Student: The target is an acyltransferase from Bacillota: MGVVSKIIDRVARRNPIEYARKLGVKVGNECRFTGNPGWGSEPWLIQIGNHVLLSSDIKFITHDAATFLFRDTEAYKNVFKFAPIVIQDNCFIGMRATILPGVEIGLNSIVAAGSVVTRSVPPGEVWGDCPKTRII

The starting antibody Fv is: VH: EVQLVQSGAEVKKPGESLKISCKGSGYDFTDYAIGWVRQMPGKGLEWMGMINIILSKIYYSEKFKVQVTISADKSISTAYLQWSSLKASDTAMYYCARLNKQQSRSADYWGQGTLVTVSS VL: DIVMTQTPLSLSVTPGQPASISCRSSQSLTFSSNFNFLHWYLQKPGQSPQLLIYEASNRFSGVPDRFSGSGSGTDFTLKISRVEAEDVGVYYCMQYYIIPLTFGQGTKVEIK

Predicted starting complex, target first:
Amino acid sequence: MGVVSKIIDRVARRNPIEYARKLGVKVGNECRFTGNPGWGSEPWLIQIGNHVLLSSDIKFITHDAATFLFRDTEAYKNVFKFAPIVIQDNCFIGMRATILPGVEIGLNSIVAAGSVVTRSVPPGEVWGDCPKTRII
Amino acid sequence: EVQLVQSGAEVKKPGESLKISCKGSGYDFTDYAIGWVRQMPGKGLEWMGMINIILSKIYYSEKFKVQVTISADKSISTAYLQWSSLKASDTAMYYCARLNKQQSRSADYWGQGTLVTVSS
Amino acid sequence: DIVMTQTPLSLSVTPGQPASISCRSSQSLTFSSNFNFLHWYLQKPGQSPQLLIYEASNRFSGVPDRFSGSGSGTDFTLKISRVEAEDVGVYYCMQYYIIPLTFGQGTKVEIK
């Protein structure tokens, strides 16, 4: 295996959990990531508990650029909302979900595929438009 | 054993350039971020910035962003702190530190420090 | 920037007696149920800083059990149950929630 191949292996598309930890994401034990989540620019603000499954194409947003339209004025230059994201133990996050800043996903919760999670999810809840939406 | 070894003390004049180094050994250098901390004579600690080695992403304290450049060379397991034009106010002790990936970026190992003295 | 304020700035302690150092932040460092974005460091005379407590309450490897950290929100405390001669130095709290990361001013601990 050449030097380039070793570097690719160390950047670790093959081990998404270890890659997240190297970025600064706190990841617990017994987790499974079926893809490489988008961790954003502030990965140290993201904490994943134990026994969490992250499906493919998950996006974490630790700051909201909603003020982008106002950034060109002196009063609003560089105004961003920054906040941590926490996923507690025993959670399932469906494919293509987006998790916004300041969200805590409570213990034993399920986030439906394609969801945009704008508020914290209480323990034992299913987040989404339909309670029957399950990730396969 | 994990070690961070910094380059030796420097005596410089205002306007000169300087690049100090921090070499990591005893661990996989690319697995951890490196932070830089300034301590002015008789003063406390100030965080200057850090580099995420894998991403090659640099985070600066805004106070230092114009004054210094943080970089790394993965091939020789070395991080750098660099000035293009030193000022007398840059006289200080400079520490590098390894940021623990599992303990919330705590600085678990520190270099011995590099004393930089800038005087006319 | 998050301002970190330590009290006292200097502490003189008889060996074997307890010591307590307060660290207050200008905004909450606690998120959710118990994530605290704060570490404690010790700088002994003539030495580099060393990690003591991470995430407000966890002792780093090799740190004696006489050291303990506690607190939440904006108020955090480092306690030394029995101060020993080797504990002399300057103690710093540090927040890692928002860049720039910021230290407290330091608390110098001396032996009487």

Tutor: Every structure and binding outcome here is a prediction from a modelled interface, not a measurement.

Student: Numbering each chain sequentially, with H: for heavy and L: for light, what does L:Phe31 to Tyr do?

Tutor: Predicted binding is far weaker. In CDR-L1, the phenylalanine rests on target Pro84, Ile85, Val86 and Gly102. A hydroxyl may suit this largely nonpolar patch poorly, but the mutant has no reliable pose to confirm that. The starting design remains the template, meaning the best design so far.

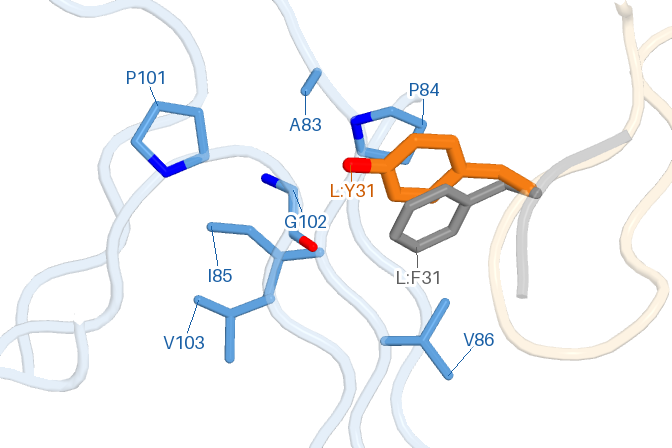
L:Phe31 to Tyr, overlaid on the template's pose, with the old side chain gray, the new one orange, and target residues including Pro84, Val86 and Gly102 blue. The close-ups each come from a single predicted structure, whose polar contacts are dashed; the text goes by what most predictions agree on, which may be fewer bonds.

Student: What about H:Asp31 to Leu?

Tutor: It weakens predicted binding. This CDR-H1 aspartate forms a salt bridge with target Lys22, which leucine cannot do. Losing the charge is a likely cause, though the mutant's placement is uncertain.

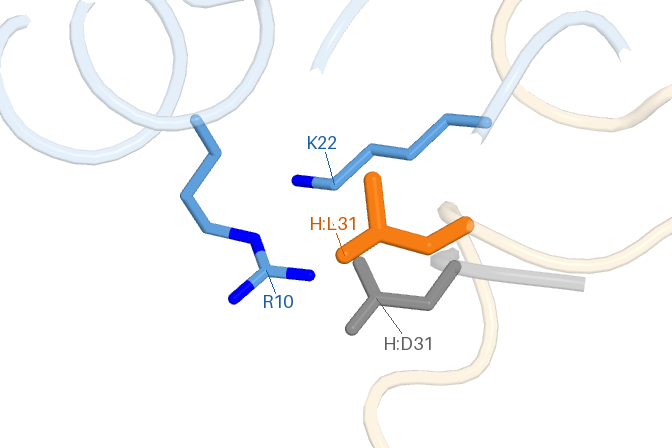
H:Asp31 to Leu, overlaid on the template's pose, near target Arg10 and Lys22.

Student: And H:Leu55 to Trp?

Tutor: The modelled interface deteriorates sharply. The CDR-H2 leucine lies against target Leu23. A bulky indole may not fit there, but without a dependable pose that is only an inference.

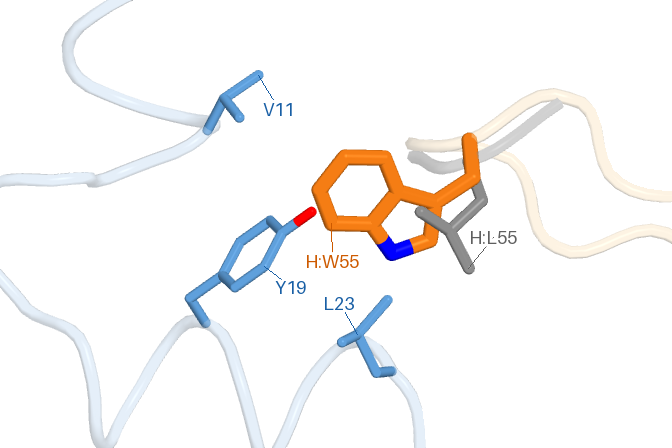
H:Leu55 to Trp, overlaid on the template's pose, near target Val11, Tyr19 and Leu23.

Student: How does L:Phe31 to Trp fare?

Tutor: Predicted binding is weaker, and the mutant cannot be placed with confidence. Like tyrosine, tryptophan adds size and a polar group, so the patch around target Pro84 and Val86 seems to prefer a plain phenyl ring.

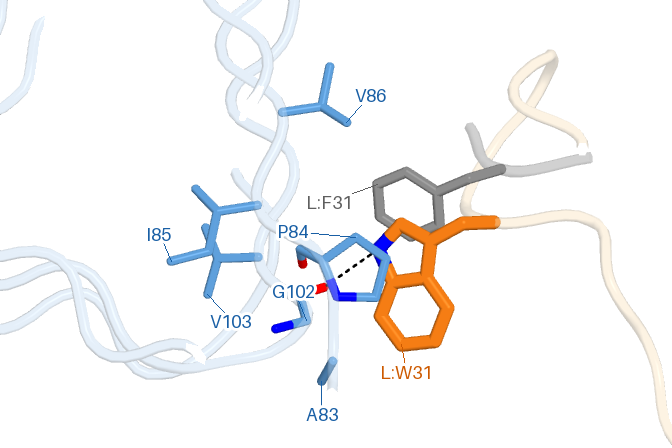
L:Phe31 to Trp beside target Pro84, Ile85, Val86 and Gly102.

Student: What happens with L:Ile98 to Gln?

Tutor: The modelled interface improves, and this mutant becomes the template. The CDR-L3 isoleucine has no lasting contact, whereas glutamine reaches target Phe82, perhaps because it is longer and more flexible. H:Ile54 also gains contact with target Tyr19.

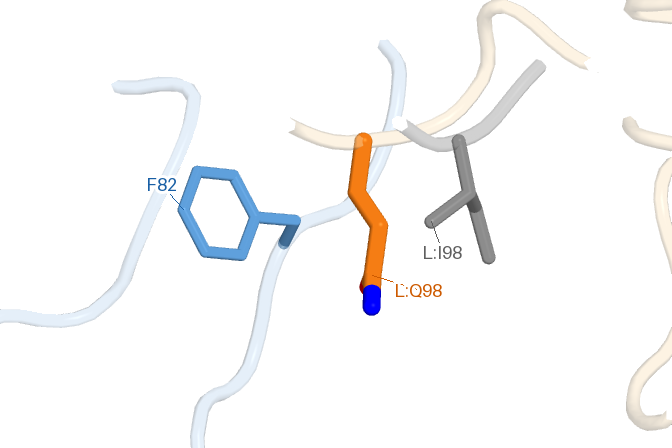
L:Ile98 to Gln beside target Phe82.

Student: And H:Leu55 to Met?

Tutor: Predicted binding is essentially unchanged, so leucine stays. Both side chains touch target Leu23, suggesting that this site accepts a moderately sized hydrophobic group more readily than tryptophan's rigid bulk.

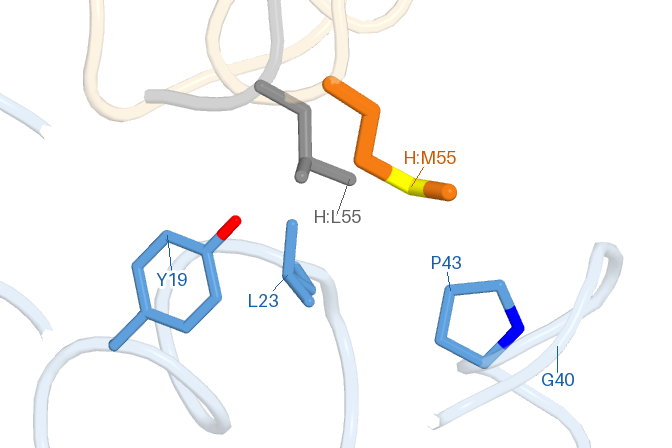
H:Leu55 to Met among target Tyr19, Leu23, Gly40 and Pro43.

Student: What does H:Arg105 to Leu do?

Tutor: It strengthens predicted binding and is carried forward. In CDR-H3, leucine keeps arginine's contact with target Trp44 but gives up a hydrogen bond to the backbone of target Leu23. An uncharged side chain may be easier to bury beside that ring.

Other shifts could contribute. Target Lys22 gains a salt bridge with H:Asp28 and a hydrogen bond with H:Thr30, while H:Lys57 settles against target Ser41. Meanwhile H:Asp31, H:Ile54 and H:Lys101 lose their packing against target Lys22, Tyr19 and Arg21, respectively.

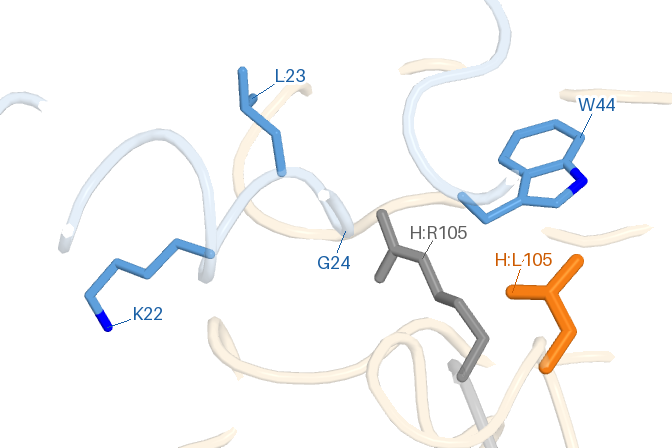
H:Arg105 to Leu near target Leu23 and Trp44.

Student: How about L:Tyr97 to Trp?

Tutor: Predicted binding is stronger, making this the new template. Both rings cover target Pro84 from CDR-L3, but tryptophan also hydrogen bonds to the backbone of target Phe82, plausibly anchoring the loop. The backbone of neighbouring L:Tyr96 gains a hydrogen bond to target Trp44, H:Leu55 meets target Pro43, and L:Phe31 picks up target Ile85.

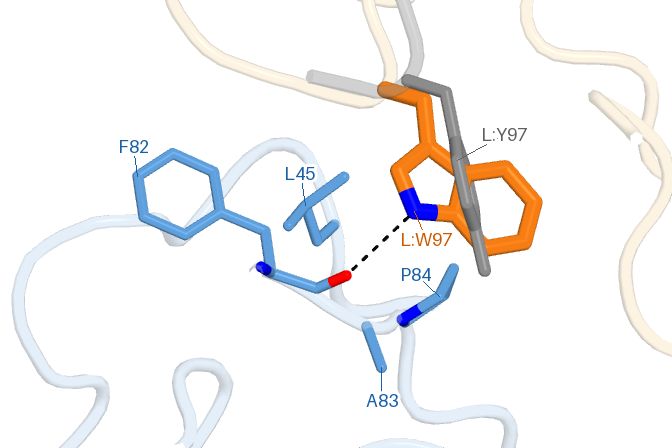
L:Tyr97 to Trp beside target Leu45, Phe82 and Pro84.

Student: What does L:Phe31 to Tyr do on this template?

Tutor: The modelled interface deteriorates. Tyrosine hydrogen bonds to the backbone of target Gly102, Val103 and Glu104, but no longer packs against target Ile85 and Val103. The hydrogen bonds from L:Ser32 to target Gln88 and L:Tyr96 to target Trp44 vanish, as does the contact of H:Leu55 with target Pro43. The new bonds apparently fail to repay the disturbed fit.

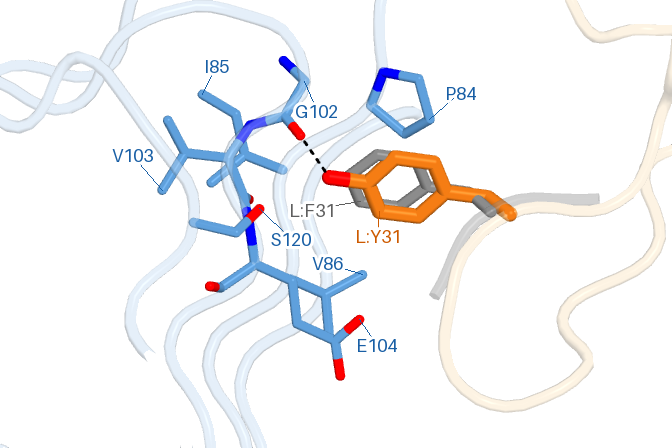
L:Phe31 to Tyr near target Ile85, Gly102, Val103 and Glu104.

Student: And H:Tyr59 to Leu?

Tutor: Predicted binding becomes much weaker. Leucine still touches target Trp44 from CDR-H2, but loses tyrosine's packing against target Ser41 and its hydrogen bond to that residue's backbone. The hydrogen bonds of L:Tyr96 and L:Trp97 also go, along with H:Gln102's packing against target Arg21. The tyrosine may therefore help seat both chains.

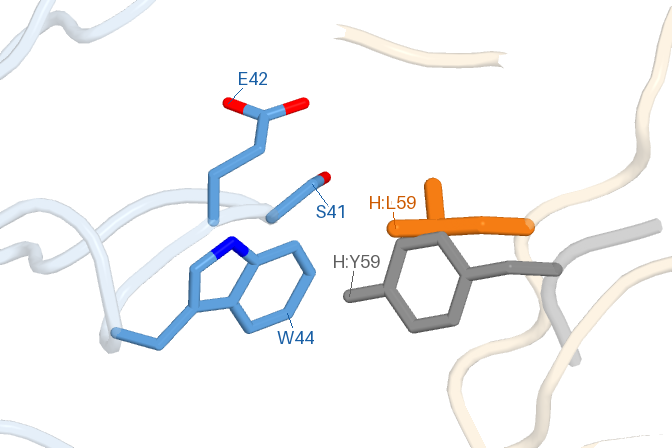
H:Tyr59 to Leu beside target Ser41, Glu42 and Trp44.

Student: What comes of H:Asp28 to Glu?

Tutor: This mutant has weaker predicted binding. The CDR-H1 aspartate only grazes target Lys22, and glutamate, though equally charged, finds no stable partner. Farther away, L:Gln98 loses hydrogen bonds to the backbone of target Phe80 and Phe82, and L:Tyr96 loses its bond to target Trp44. The local contacts do not explain those losses.

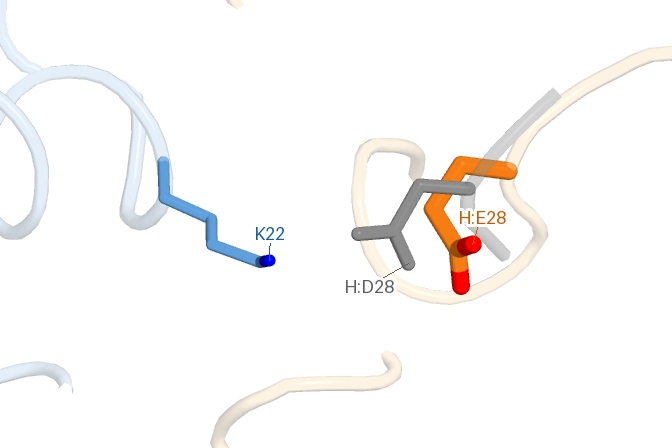
H:Asp28 to Glu near target Lys22.

Student: And H:Asp31 to Gly?

Tutor: The modelled interface deteriorates. The salt bridge with target Lys22 gives way to a marginal contact. Together with the leucine mutant, this suggests that the negative charge matters here.

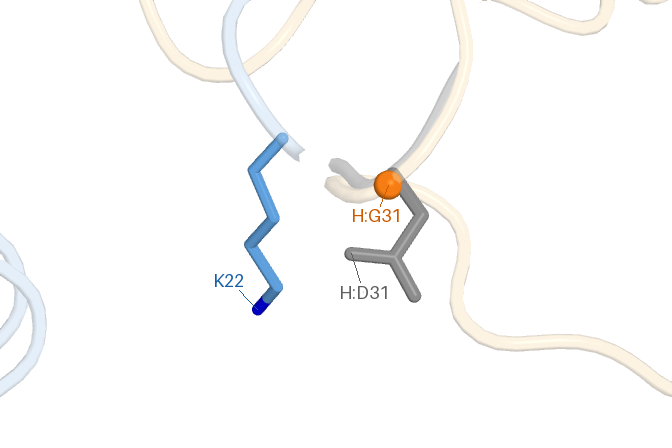
H:Asp31 to Gly near target Lys22.

Student: How does H:Met50 to Val turn out?

Tutor: Predicted binding is far weaker. Methionine extends from CDR-H2 to target Trp44, while valine makes no consistent contact, probably because it is too short. Hydrogen bonds from L:Ser32, L:Tyr96 and L:Gln98 to target Gln88, Trp44 and Phe80, respectively, also disappear.

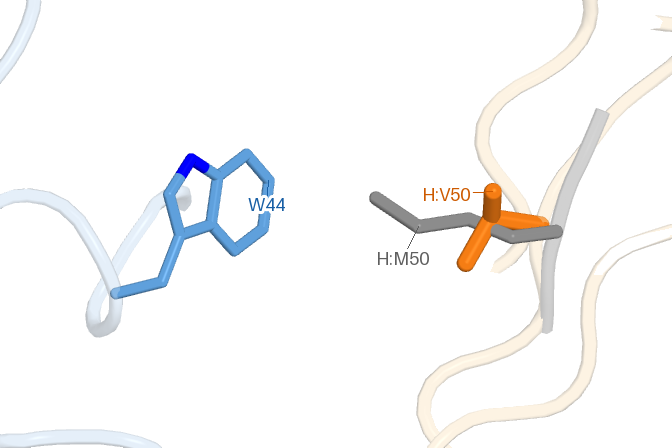
H:Met50 to Val beside target Trp44.

Student: What about H:Lys101 to Asn?

Tutor: The modelled interface improves, and the replacement joins the template. In CDR-H3, asparagine keeps the hydrogen bond to target Lys22's backbone and the contact with target Leu23, but leaves target Gly24. L:Phe35 gains packing against target Lys26, and L:Tyr96 against target Trp44, while H:Asn52 and H:Gln102 lose bonds to the backbone of target Leu23 and Arg21. Removing a positive charge near target Arg21 and Lys22 may tip the balance.

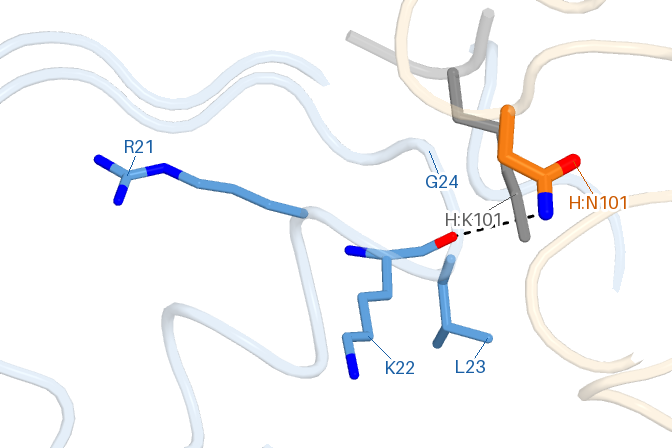
H:Lys101 to Asn beside target Arg21, Lys22, Leu23 and Gly24.

Student: And H:Asn101 to Gln?

Tutor: Predicted binding holds about level, so asparagine stays. Glutamine makes the same contacts with target Lys22 and Leu23, consistent with a neutral amide mattering more than its exact length.

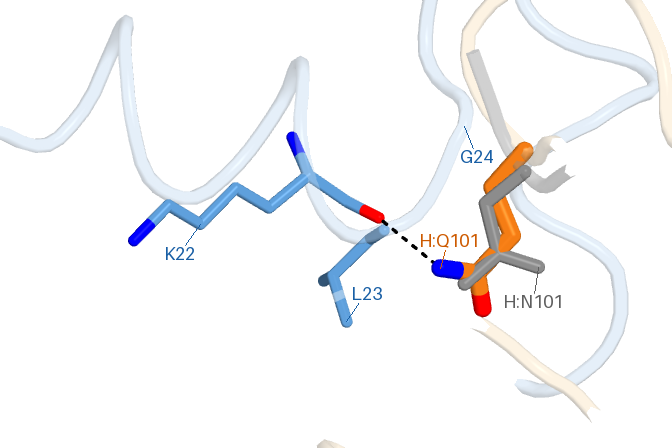
H:Asn101 to Gln beside target Lys22, Leu23 and Gly24.

Student: What does L:Phe37 to Trp do?

Tutor: It makes little difference to predicted binding, and the template keeps phenylalanine. Both rings contact target Leu45 and Pro84 from CDR-L1, while tryptophan adds target Gln47 and a hydrogen bond to target Trp44's backbone. However, L:Phe31 trades target Ile85 for Val103 and Glu104, and L:Ser32 leaves target Val86, so gains and losses may cancel.

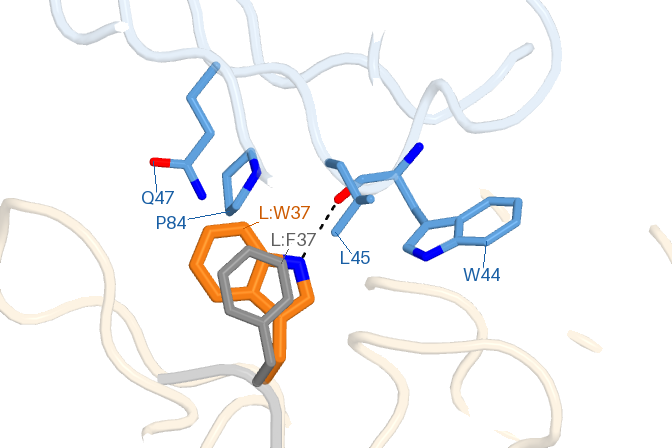
L:Phe37 to Trp among target Trp44, Leu45, Gln47 and Pro84.

Student: And H:Leu105 to Ile?

Tutor: The modelled interface is about as good as before, and leucine is retained. Either isomer lies against target Trp44, so the branching seems unimportant.

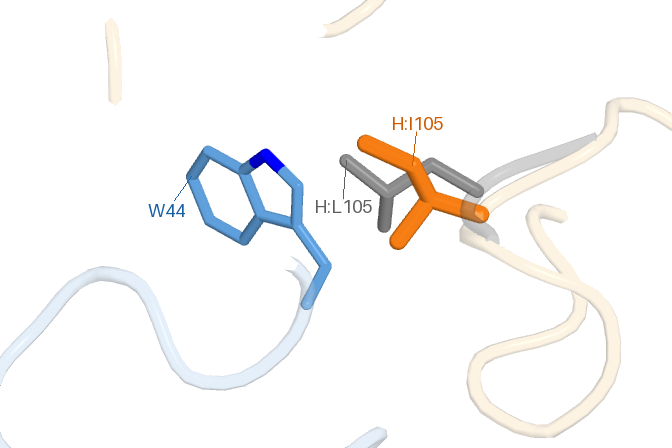
H:Leu105 to Ile beside target Trp44.

Student: Which design ranks highest overall?

Tutor: The one combining L:Ile98 to Gln, H:Arg105 to Leu, L:Tyr97 to Trp and H:Lys101 to Asn, with far stronger predicted binding than the start. Its sequence is: VH: EVQLVQSGAEVKKPGESLKISCKGSGYDFTDYAIGWVRQMPGKGLEWMGMINIILSKIYYSEKFKVQVTISADKSISTAYLQWSSLKASDTAMYYCARLNNQQSLSADYWGQGTLVTVSS VL: DIVMTQTPLSLSVTPGQPASISCRSSQSLTFSSNFNFLHWYLQKPGQSPQLLIYEASNRFSGVPDRFSGSGSGTDFTLKISRVEAEDVGVYYCMQYWQIPLTFGQGTKVEIK

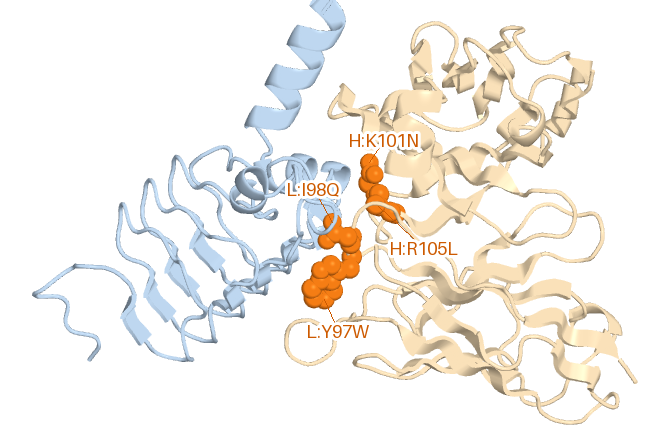
The whole final complex, with the target pale blue, the binder pale orange, and side chains that differ from the start as orange spheres.

Student: What does this target want from a binder?

Tutor: The predictions favor nonpolar packing around target Trp44, with a long methionine at H:50, leucine or isoleucine at H:105, and H:Tyr59, which also bonds to target Ser41's backbone. Along target Phe80 to Val86, they favor L:Phe31's plain ring, plus L:Trp97 and L:Gln98, which combine packing with hydrogen bonds to the target's backbone. Near target Lys22 and Leu23, they prefer aspartates at H:28 and H:31, a neutral amide at H:101, and leucine or methionine at H:55.

They disfavor larger rings at L:31, tryptophan at H:55, shorter side chains at H:50 and H:59, loss of the charge at H:31, and the original basic residues at H:101 and H:105. As tyrosine at L:31 and tryptophan at L:37 show, extra hydrogen bonds do not guarantee stronger predicted binding.